The target is a DUF4258 domain-containing protein from Bacillota.

Target sequence: MSAKVIKAFRKRIEENVKKLFKEGSVKWDPHALAELDNDDITTEEVKAAIDSIELIELYWTHGYYSPKCLLYISIPGKPHTHIVTILSDTHVYVKTGYIVSDAKKFKSDGKTRVKDFEK

Starting nanobody, numbered sequentially along the chain: QVQLVESGGGSVQAGGSLRLSCAASGNVSSVFAVGWFRQAPGKEREGVAALIPFVFERYYADSVKGRFTVSLDNAKNTVYLQMNSLKPEDTALYYCAASLNYDTSRVLSPDNYAYWGQGTQVTVSA

The two are predicted to dock like this:
């Protein structure tokens, strides 16, 4: 899938995630709940901040149609936060969520991957 | 290369329902669109429905809107066509197909698709 195609659909993905969150059509993976809880982030805080999401990356596991979406989210009172979702037509599935802490992987904005964008 | 296998065809009376399945294998993550097509005897193959998986956008021929629904089970790499309120004119050999081309204006055009299943027969009696 070319980078041009992914950029062309960025806004649609963000809008679909926001819409499904606002409709309450969210399913939380138990792993995501545990990781968010470890970082003192509630699902209500994520929901309340959903309009702040920005799509950072799309990544496919070999043999699957739908990618995982890496989303930046700005939660008031928390450091830069990521959530990882899988989008469907009826629900957004939150697979994981965490405070961005690895400066080797992401720049200080919490959105720009270090070095992987040069490849 | 993507391999596609259809199933779920059969005979049903008008007003009935069938669900077709299209199981995919191979380099599935390269697929931009999955389409359902049909061909009645003596007619050209025509687009019925399509799905762009990574944004879950759906497209339908006018003749099937409101009656047919395309969906995806990503865990099984299977796209479904739920066919409700079937009519005799829906009788055809149904194919699923995969396209690597990102042109959304052509998602119901057979010429846009490189990989095809073997087809499954749907027969609707009056």
């Amino acid at each position: 899938m070319s980078a041009k195609v992914i950029k062309a659909f960025r806004k649609r993905i963000e809008e679909n995630v926001k819409k499904l969150f606002k409709e309450g059509s969210v399913k939380w993976d138990p792993h995501a709940l545990a990781e968010l809880d470890n970082d003192d982030i509630t699902t209500e805080e994520v929901k309340a901040a959903i309009d702040s999401i920005e799509l950072i990356e799309l990544y496919w596991t070999h043999g699957y149609y739908s990618p995982k979406c890496l989303l930046y989210i700005s939660i008031p009172g928390k450091p830069h936060t990521h959530i990882v979702t899988i989008l469907s037509d009826t629900h957004v599935y939150v697979k994981t969520g965490y405070i961005v802490s690895d400066a080797k992987k992401f720049k200080s904005d919490g959105k720009t991957r270090v070095k992987d964008f040069e490849k | 290369q993507v391999q596609l296998v259809e199933s779920g065809g059969g005979s049903v009376q008008a007003g009935g329902s069938l669900r077709l399945s299209c199981a995919a294998s191979g380099n599935v993550s390269s697929v931009f669109a999955v389409g359902w097509f049909r061909q009645a005897p003596g007619k050209e193959r025509e687009g019925v429905a399509a799905l762009i998986p990574f944004v879950f956008e759906r497209y339908y021929a006018d003749s099937v809107k409101g009656r047919f629904t395309v969906s995806l089970d990503n865990a099984k790499n299977t796209v479904y066509l739920q066919m409700n309120s079937l009519k005799p004119e829906d009788t055809a050999l149904y194919y699923c197909a995969a396209s690597l081309n990102y042109d959304t204006s052509r998602v119901l055009s057979p010429d846009n698709y490189a990989y095809w299943g073997q087809g499954t027969q749907v027969t609707v009696s009056a």

All structures and binding effects described here were computed, and none was measured.

## Trial 1: positions 55 and 56

Carrying Val55Thr + Phe56Ile, the binder was predicted to attach about as firmly as before. In CDR2, Thr55 kept valine's contact with target Phe9, lost Ile13 and made a backbone hydrogen bond to Asn16. Ile56 still lay against target Ser88 and Asp89 but traded Leu87 for Asn16. Gains and losses may have cancelled, and the starting design remained the running best.

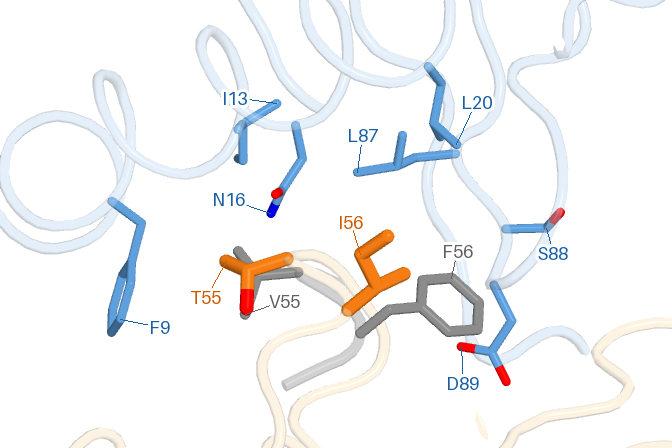
Val55Thr + Phe56Ile near target Phe9, Asn16 and Leu87 to Asp89, with old side chains gray, new ones orange and target residues blue. Each close-up shows one of several predicted models, with close polar atoms joined by dashes; the text counts only contacts that most of the models share.

## Trial 2: positions 31 and 56

With Val31Ala + Phe56Thr installed, the nanobody was modelled as a far inferior binder. Val31 in CDR1 had rested on target Tyr65, and Phe56 on Leu87 to Asp89. The variant could not be placed reliably, but both mutations removed hydrophobic surface, a plausible cost.

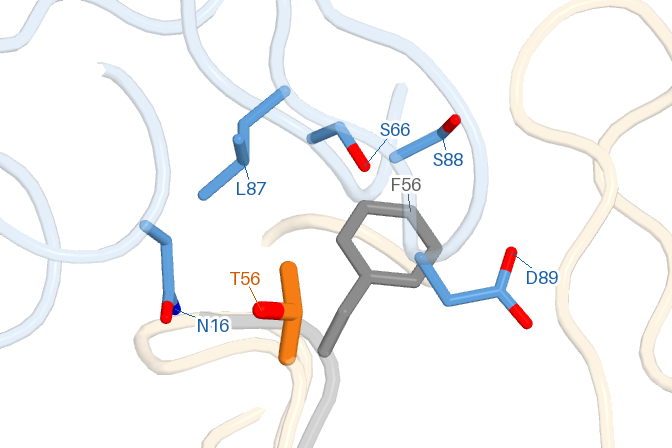
Phe56Thr, overlaid on the earlier pose, near target Leu87, Ser88 and Asp89.

## Trial 3: positions 28 and 56

Predicted affinity fell sharply after Val28Ile + Phe56Pro. Val28 in CDR1 had fitted against the target's Gly63 to Tyr65 loop. Isoleucine added bulk there, while proline removed the ring at 56 and constrained the CDR2 backbone. With no dependable pose, neither could be singled out.

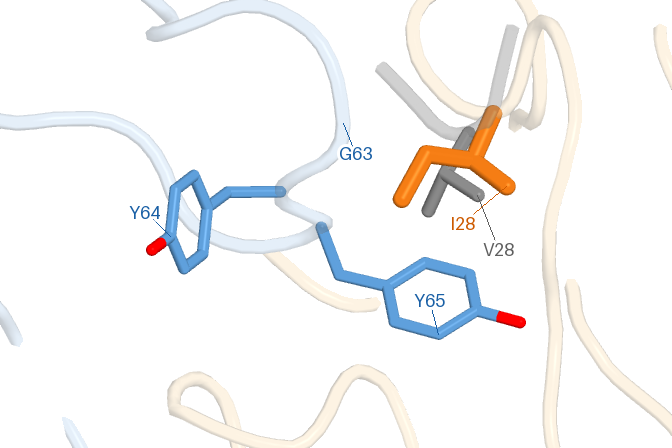
Val28Ile, overlaid on the earlier pose, beside target Gly63, Tyr64 and Tyr65.

## Trial 4: positions 56 and 57

Carrying Phe56Arg + Glu57Pro, the binder was expected to hold much less firmly. Phe56 had covered target Leu87 to Asp89, and Glu57 had formed a salt bridge with Arg12. The new contacts were uncertain, though losing the ring or stiffening the loop could have hurt.

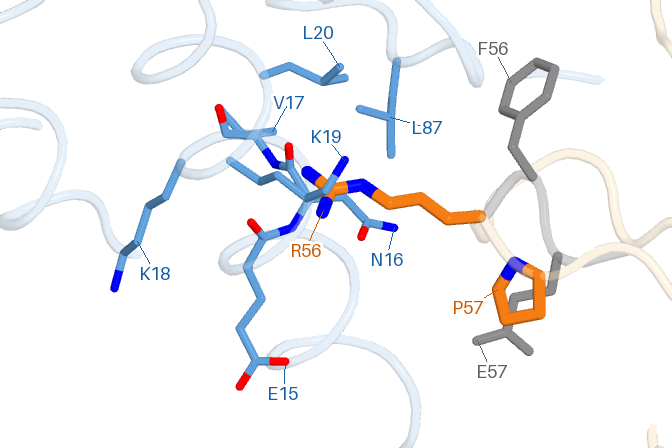
Phe56Arg + Glu57Pro, overlaid on the earlier pose, near target Asn16, Leu20 and Leu87.

## Trial 5: positions 29 and 32

Ser29Tyr + Phe32Leu gave an inferior binder in the prediction. In CDR1, Ser29 had touched target Trp60, and Phe32 had met Phe9. No convincing pose emerged. Tyrosine may have been too large, or leucine a poor substitute for an aromatic contact.

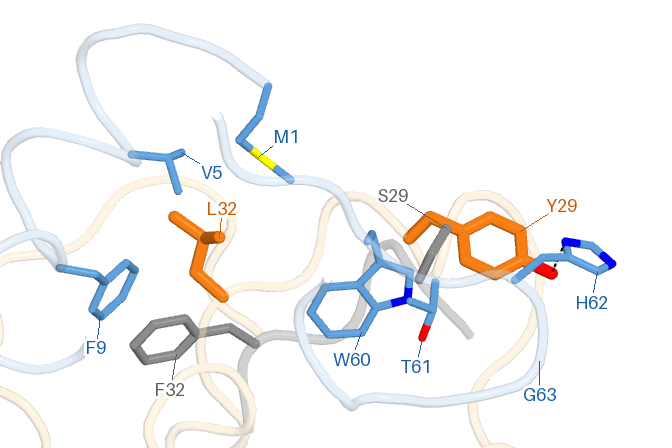
Ser29Tyr + Phe32Leu near target Phe9 and Trp60.

## Trial 6: positions 32 and 34

Computed affinity dropped after Phe32Leu + Val34Phe. This again removed the ring facing target Phe9, and it enlarged one of the binder residues surrounding target Tyr65. Crowding was possible, but the complex was too uncertain to show it.

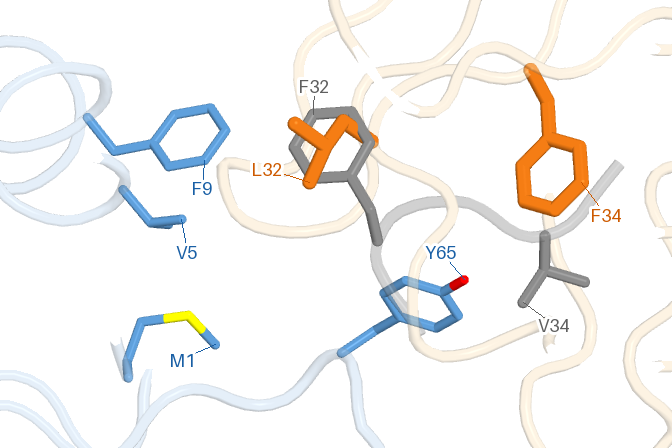
Phe32Leu + Val34Phe near target Phe9 and Tyr65.

## Trial 7: positions 29 and 54

Carrying Ser29Val + Phe54Tyr, the binder was predicted to attach less firmly. Ser29 had adjoined target Trp60, while Phe54 had nestled among Met1, Val5, Phe9, Ile13, Trp60 and Pro67. Burying a hydroxyl in such hydrophobic surroundings is often costly. However, the placement was unreliable, and the branched valine at 29 may have contributed.

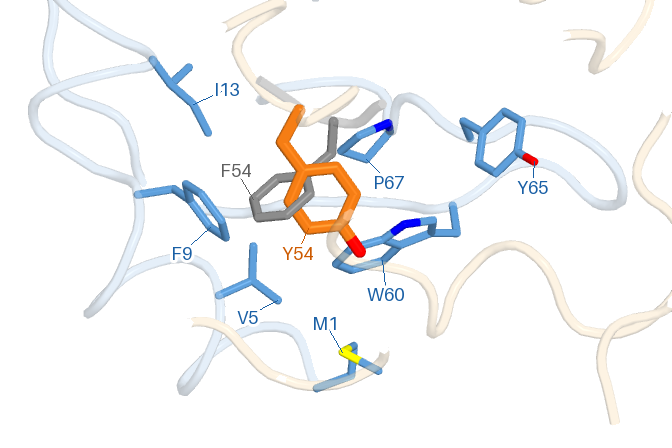
Phe54Tyr among target Val5, Phe9, Ile13, Trp60 and Pro67.

## Trial 8: positions 57 and 104

With Glu57Ala + Thr104Phe installed, the nanobody was computed to be a weaker binder. Alanine gave up most of the side chain that had lain against target Arg12. In CDR3, a large ring replaced a threonine that had only grazed target Phe9. Neither effect could be confirmed from the doubtful pose.

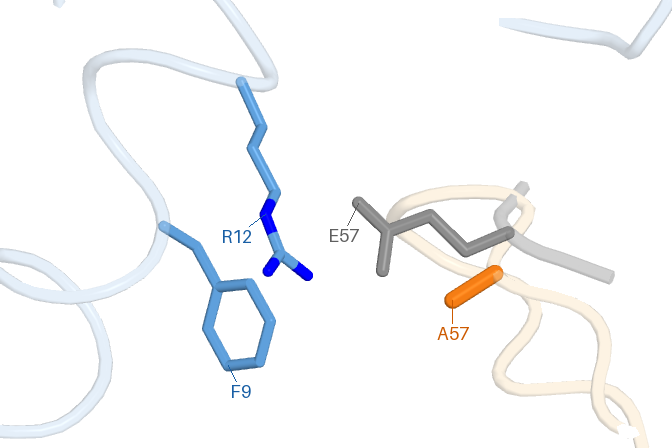
Glu57Ala near target Phe9 and Arg12.

## Trial 9: positions 34 and 56

Predicted affinity was reduced after Val34Trp + Phe56Tyr. Val34 had touched target Tyr65, and Phe56 the Leu87 to Asp89 stretch. The new arrangement was unresolved, but this second setback with an aromatic residue at 34 suggested limited room there.

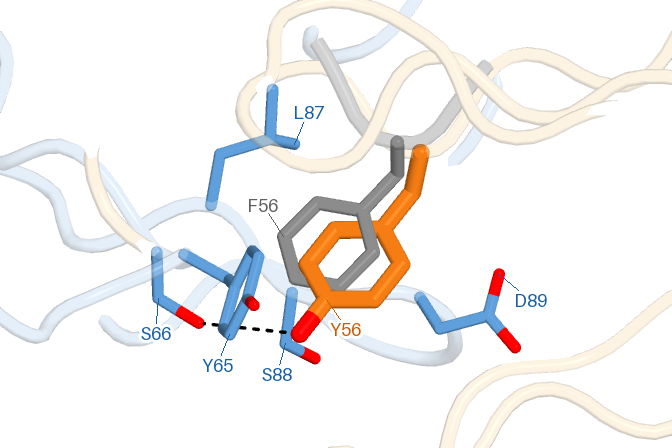
Phe56Tyr near target Ser66 and Leu87 to Asp89.

## Trial 10: positions 55 and 58

Carrying Val55His + Arg58Tyr, the binder was expected to attach far less firmly. Histidine put a larger, polar group where valine had met target Phe9 and Ile13, and tyrosine removed the charge that had paired with Asp89. Either could have mattered, and no trustworthy pose distinguished them. The starting design was still the running best.

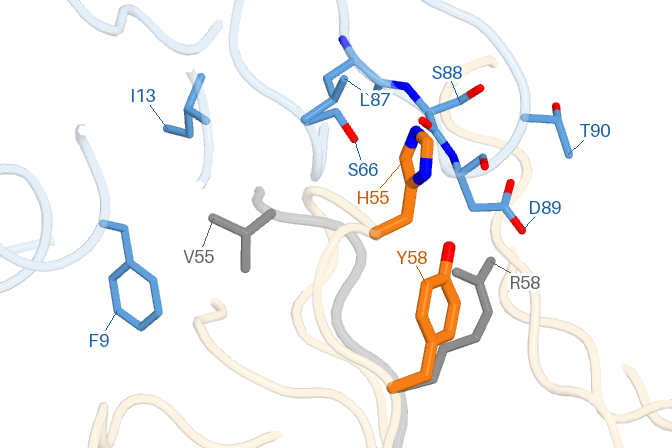
Val55His + Arg58Tyr, overlaid on the earlier pose, near target Phe9, Ile13 and Asp89.

## Trial 11: positions 56 and 57

With Phe56Tyr + Glu57Leu installed, the nanobody was predicted to be a far superior binder. Tyr56 kept the ring against target Leu87, Ser88 and Asp89 and added hydrogen bonds to Ser66 and the Leu87 backbone. Leu57 gave up the salt bridge but still lay against target Arg12, whose long aliphatic stem can suit a hydrophobic partner.

The hydrogen bonds offered an attractive explanation, though neither mutation was tested alone. Since Phe56Tyr had also appeared in trial 9, Val34Trp now looked the likelier liability there. This variant became the running best.

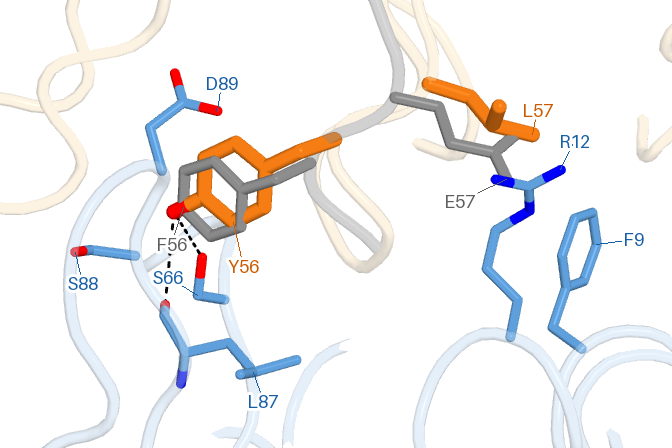
Phe56Tyr + Glu57Leu near target Arg12, Ser66 and Leu87 to Asp89.

## Trial 12: positions 26 and 102

Modelled affinity fell steeply after Gly26Glu + Tyr102Trp. Gly26 in CDR1 had just brushed target His62 and Gly63, and Tyr102 in CDR3 had rested on Met1 and Val5. The variant did not settle into a credible pose. Lost glycine flexibility or tryptophan's bulk may have been responsible, and both mutations were dropped.

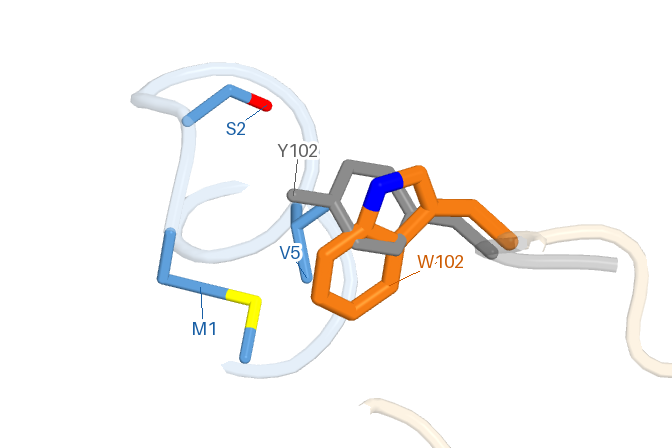
Tyr102Trp, overlaid on the earlier pose, near target Met1, Ser2 and Val5.

## Trial 13: positions 102 and 104

Carrying Tyr102Lys + Thr104Glu, the binder was predicted to hold less firmly. Lys102 retained the contacts with target Met1 and Val5, while Glu104 leaned on Phe9 and formed a salt bridge with Arg12. Framework Asn74 gained contact with target Tyr64 but lost a hydrogen bond to Ser66.

The contacts did not readily explain the decline. Lysine may have been unwelcome near the target's positively charged amino terminus. The running best was unchanged.

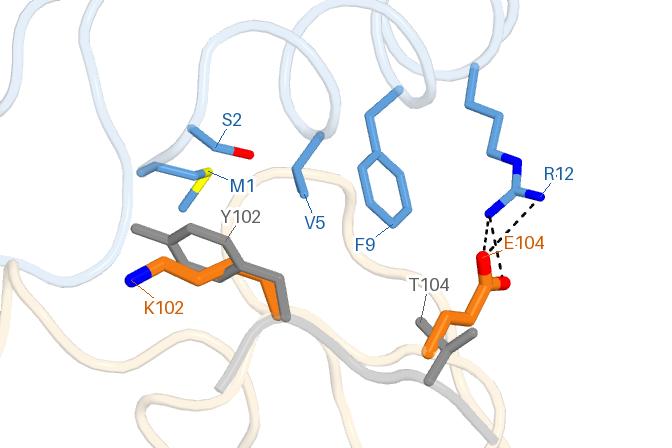
Tyr102Lys + Thr104Glu near target Met1, Val5, Phe9 and Arg12.

## Trial 14: positions 53 and 102

With Pro53Thr + Tyr102Glu installed, the nanobody was computed to be a better binder. Thr53 in CDR2 touched target Tyr65, as proline had. Glu102 left target Met1, kept Val5 and hydrogen-bonded to both the side chain and backbone of Ser2. Binder Phe32 also gained target Val5 and Ile52 gained Phe9, while Phe54 lost a contact with Leu58.

A carboxylate near the start of a helix often finds favorable partners, which would fit the poorer results with lysine and tryptophan. Replacing proline may also have let CDR2 adjust, so the credit could not be divided. Both mutations entered the running best.

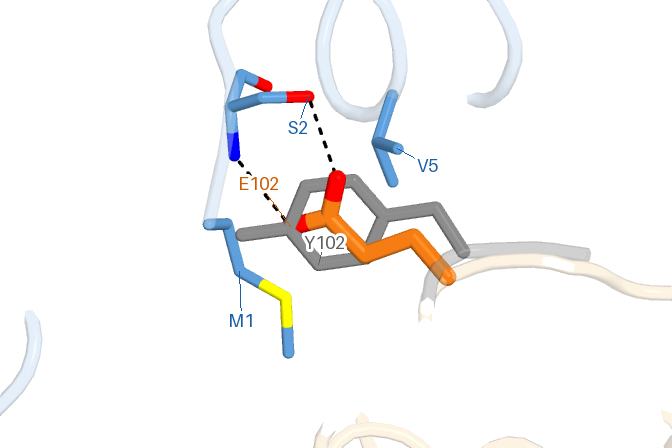
Tyr102Glu beside target Met1, Ser2 and Val5.

## Trial 15: positions 58 and 106

Predicted affinity improved after Arg58Lys + Arg106Gly. Lys58 preserved the salt bridge to target Asp89, and CDR3 position 106 had no persistent target contact before or after. Binder Asn74 lost a hydrogen bond to target Ser66, and Asn77 lost its packing against Tyr65.

These contacts did not account for the gain. Less positive charge or a more flexible CDR3 might have helped. Both mutations were kept.

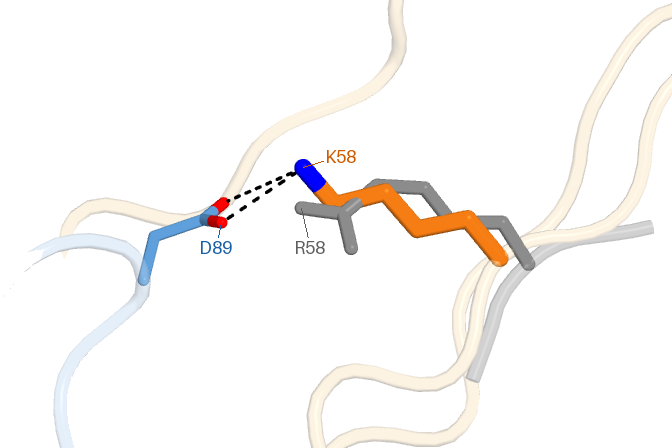
Arg58Lys beside target Asp89.

## What the target wants

The best design overall carried Pro53Thr + Phe56Tyr + Glu57Leu + Arg58Lys + Tyr102Glu + Arg106Gly. It was predicted to bind far better than the starting nanobody, with a confidently modelled interface.

Final sequence: QVQLVESGGGSVQAGGSLRLSCAASGNVSSVFAVGWFRQAPGKEREGVAALITFVYLKYYADSVKGRFTVSLDNAKNTVYLQMNSLKPEDTALYYCAASLNEDTSGVLSPDNYAYWGQGTQVTVSA

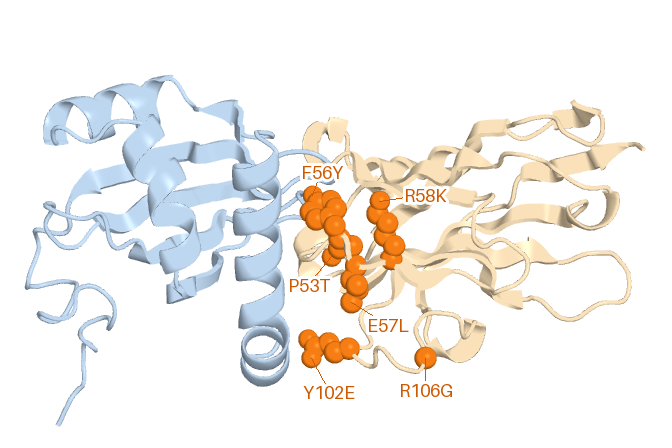
The final complex, with the target pale blue, the binder pale orange and side chains that differ from the start as orange spheres.

The predictions favored a hydrophobic center, with binder Phe32, Ile52, Phe54 and Val55 covering the target helix around Phe9, and Phe54 also reaching Trp60 and Pro67. Target Tyr65 was best served by compact side chains at binder positions 24, 28, 31, 34 and 53, alongside Leu72. Framework Asn74 and Asn77 hydrogen-bonded to the backbone of that target loop.

Around this center, the predictions favored tyrosine at binder position 56 for target Ser66 and Leu87, leucine at 57 against Arg12, a positive charge at 58 for Asp89, and glutamate at 102 for Ser2. A salt bridge to target Arg12 appeared dispensable.

They argued against aromatic bulk at binder position 34, proline at 56 or 57, replacing Ser29, Phe32 or Phe54, and lysine or tryptophan at 102. Because every trial paired mutations, these preferences for individual positions remain inferences.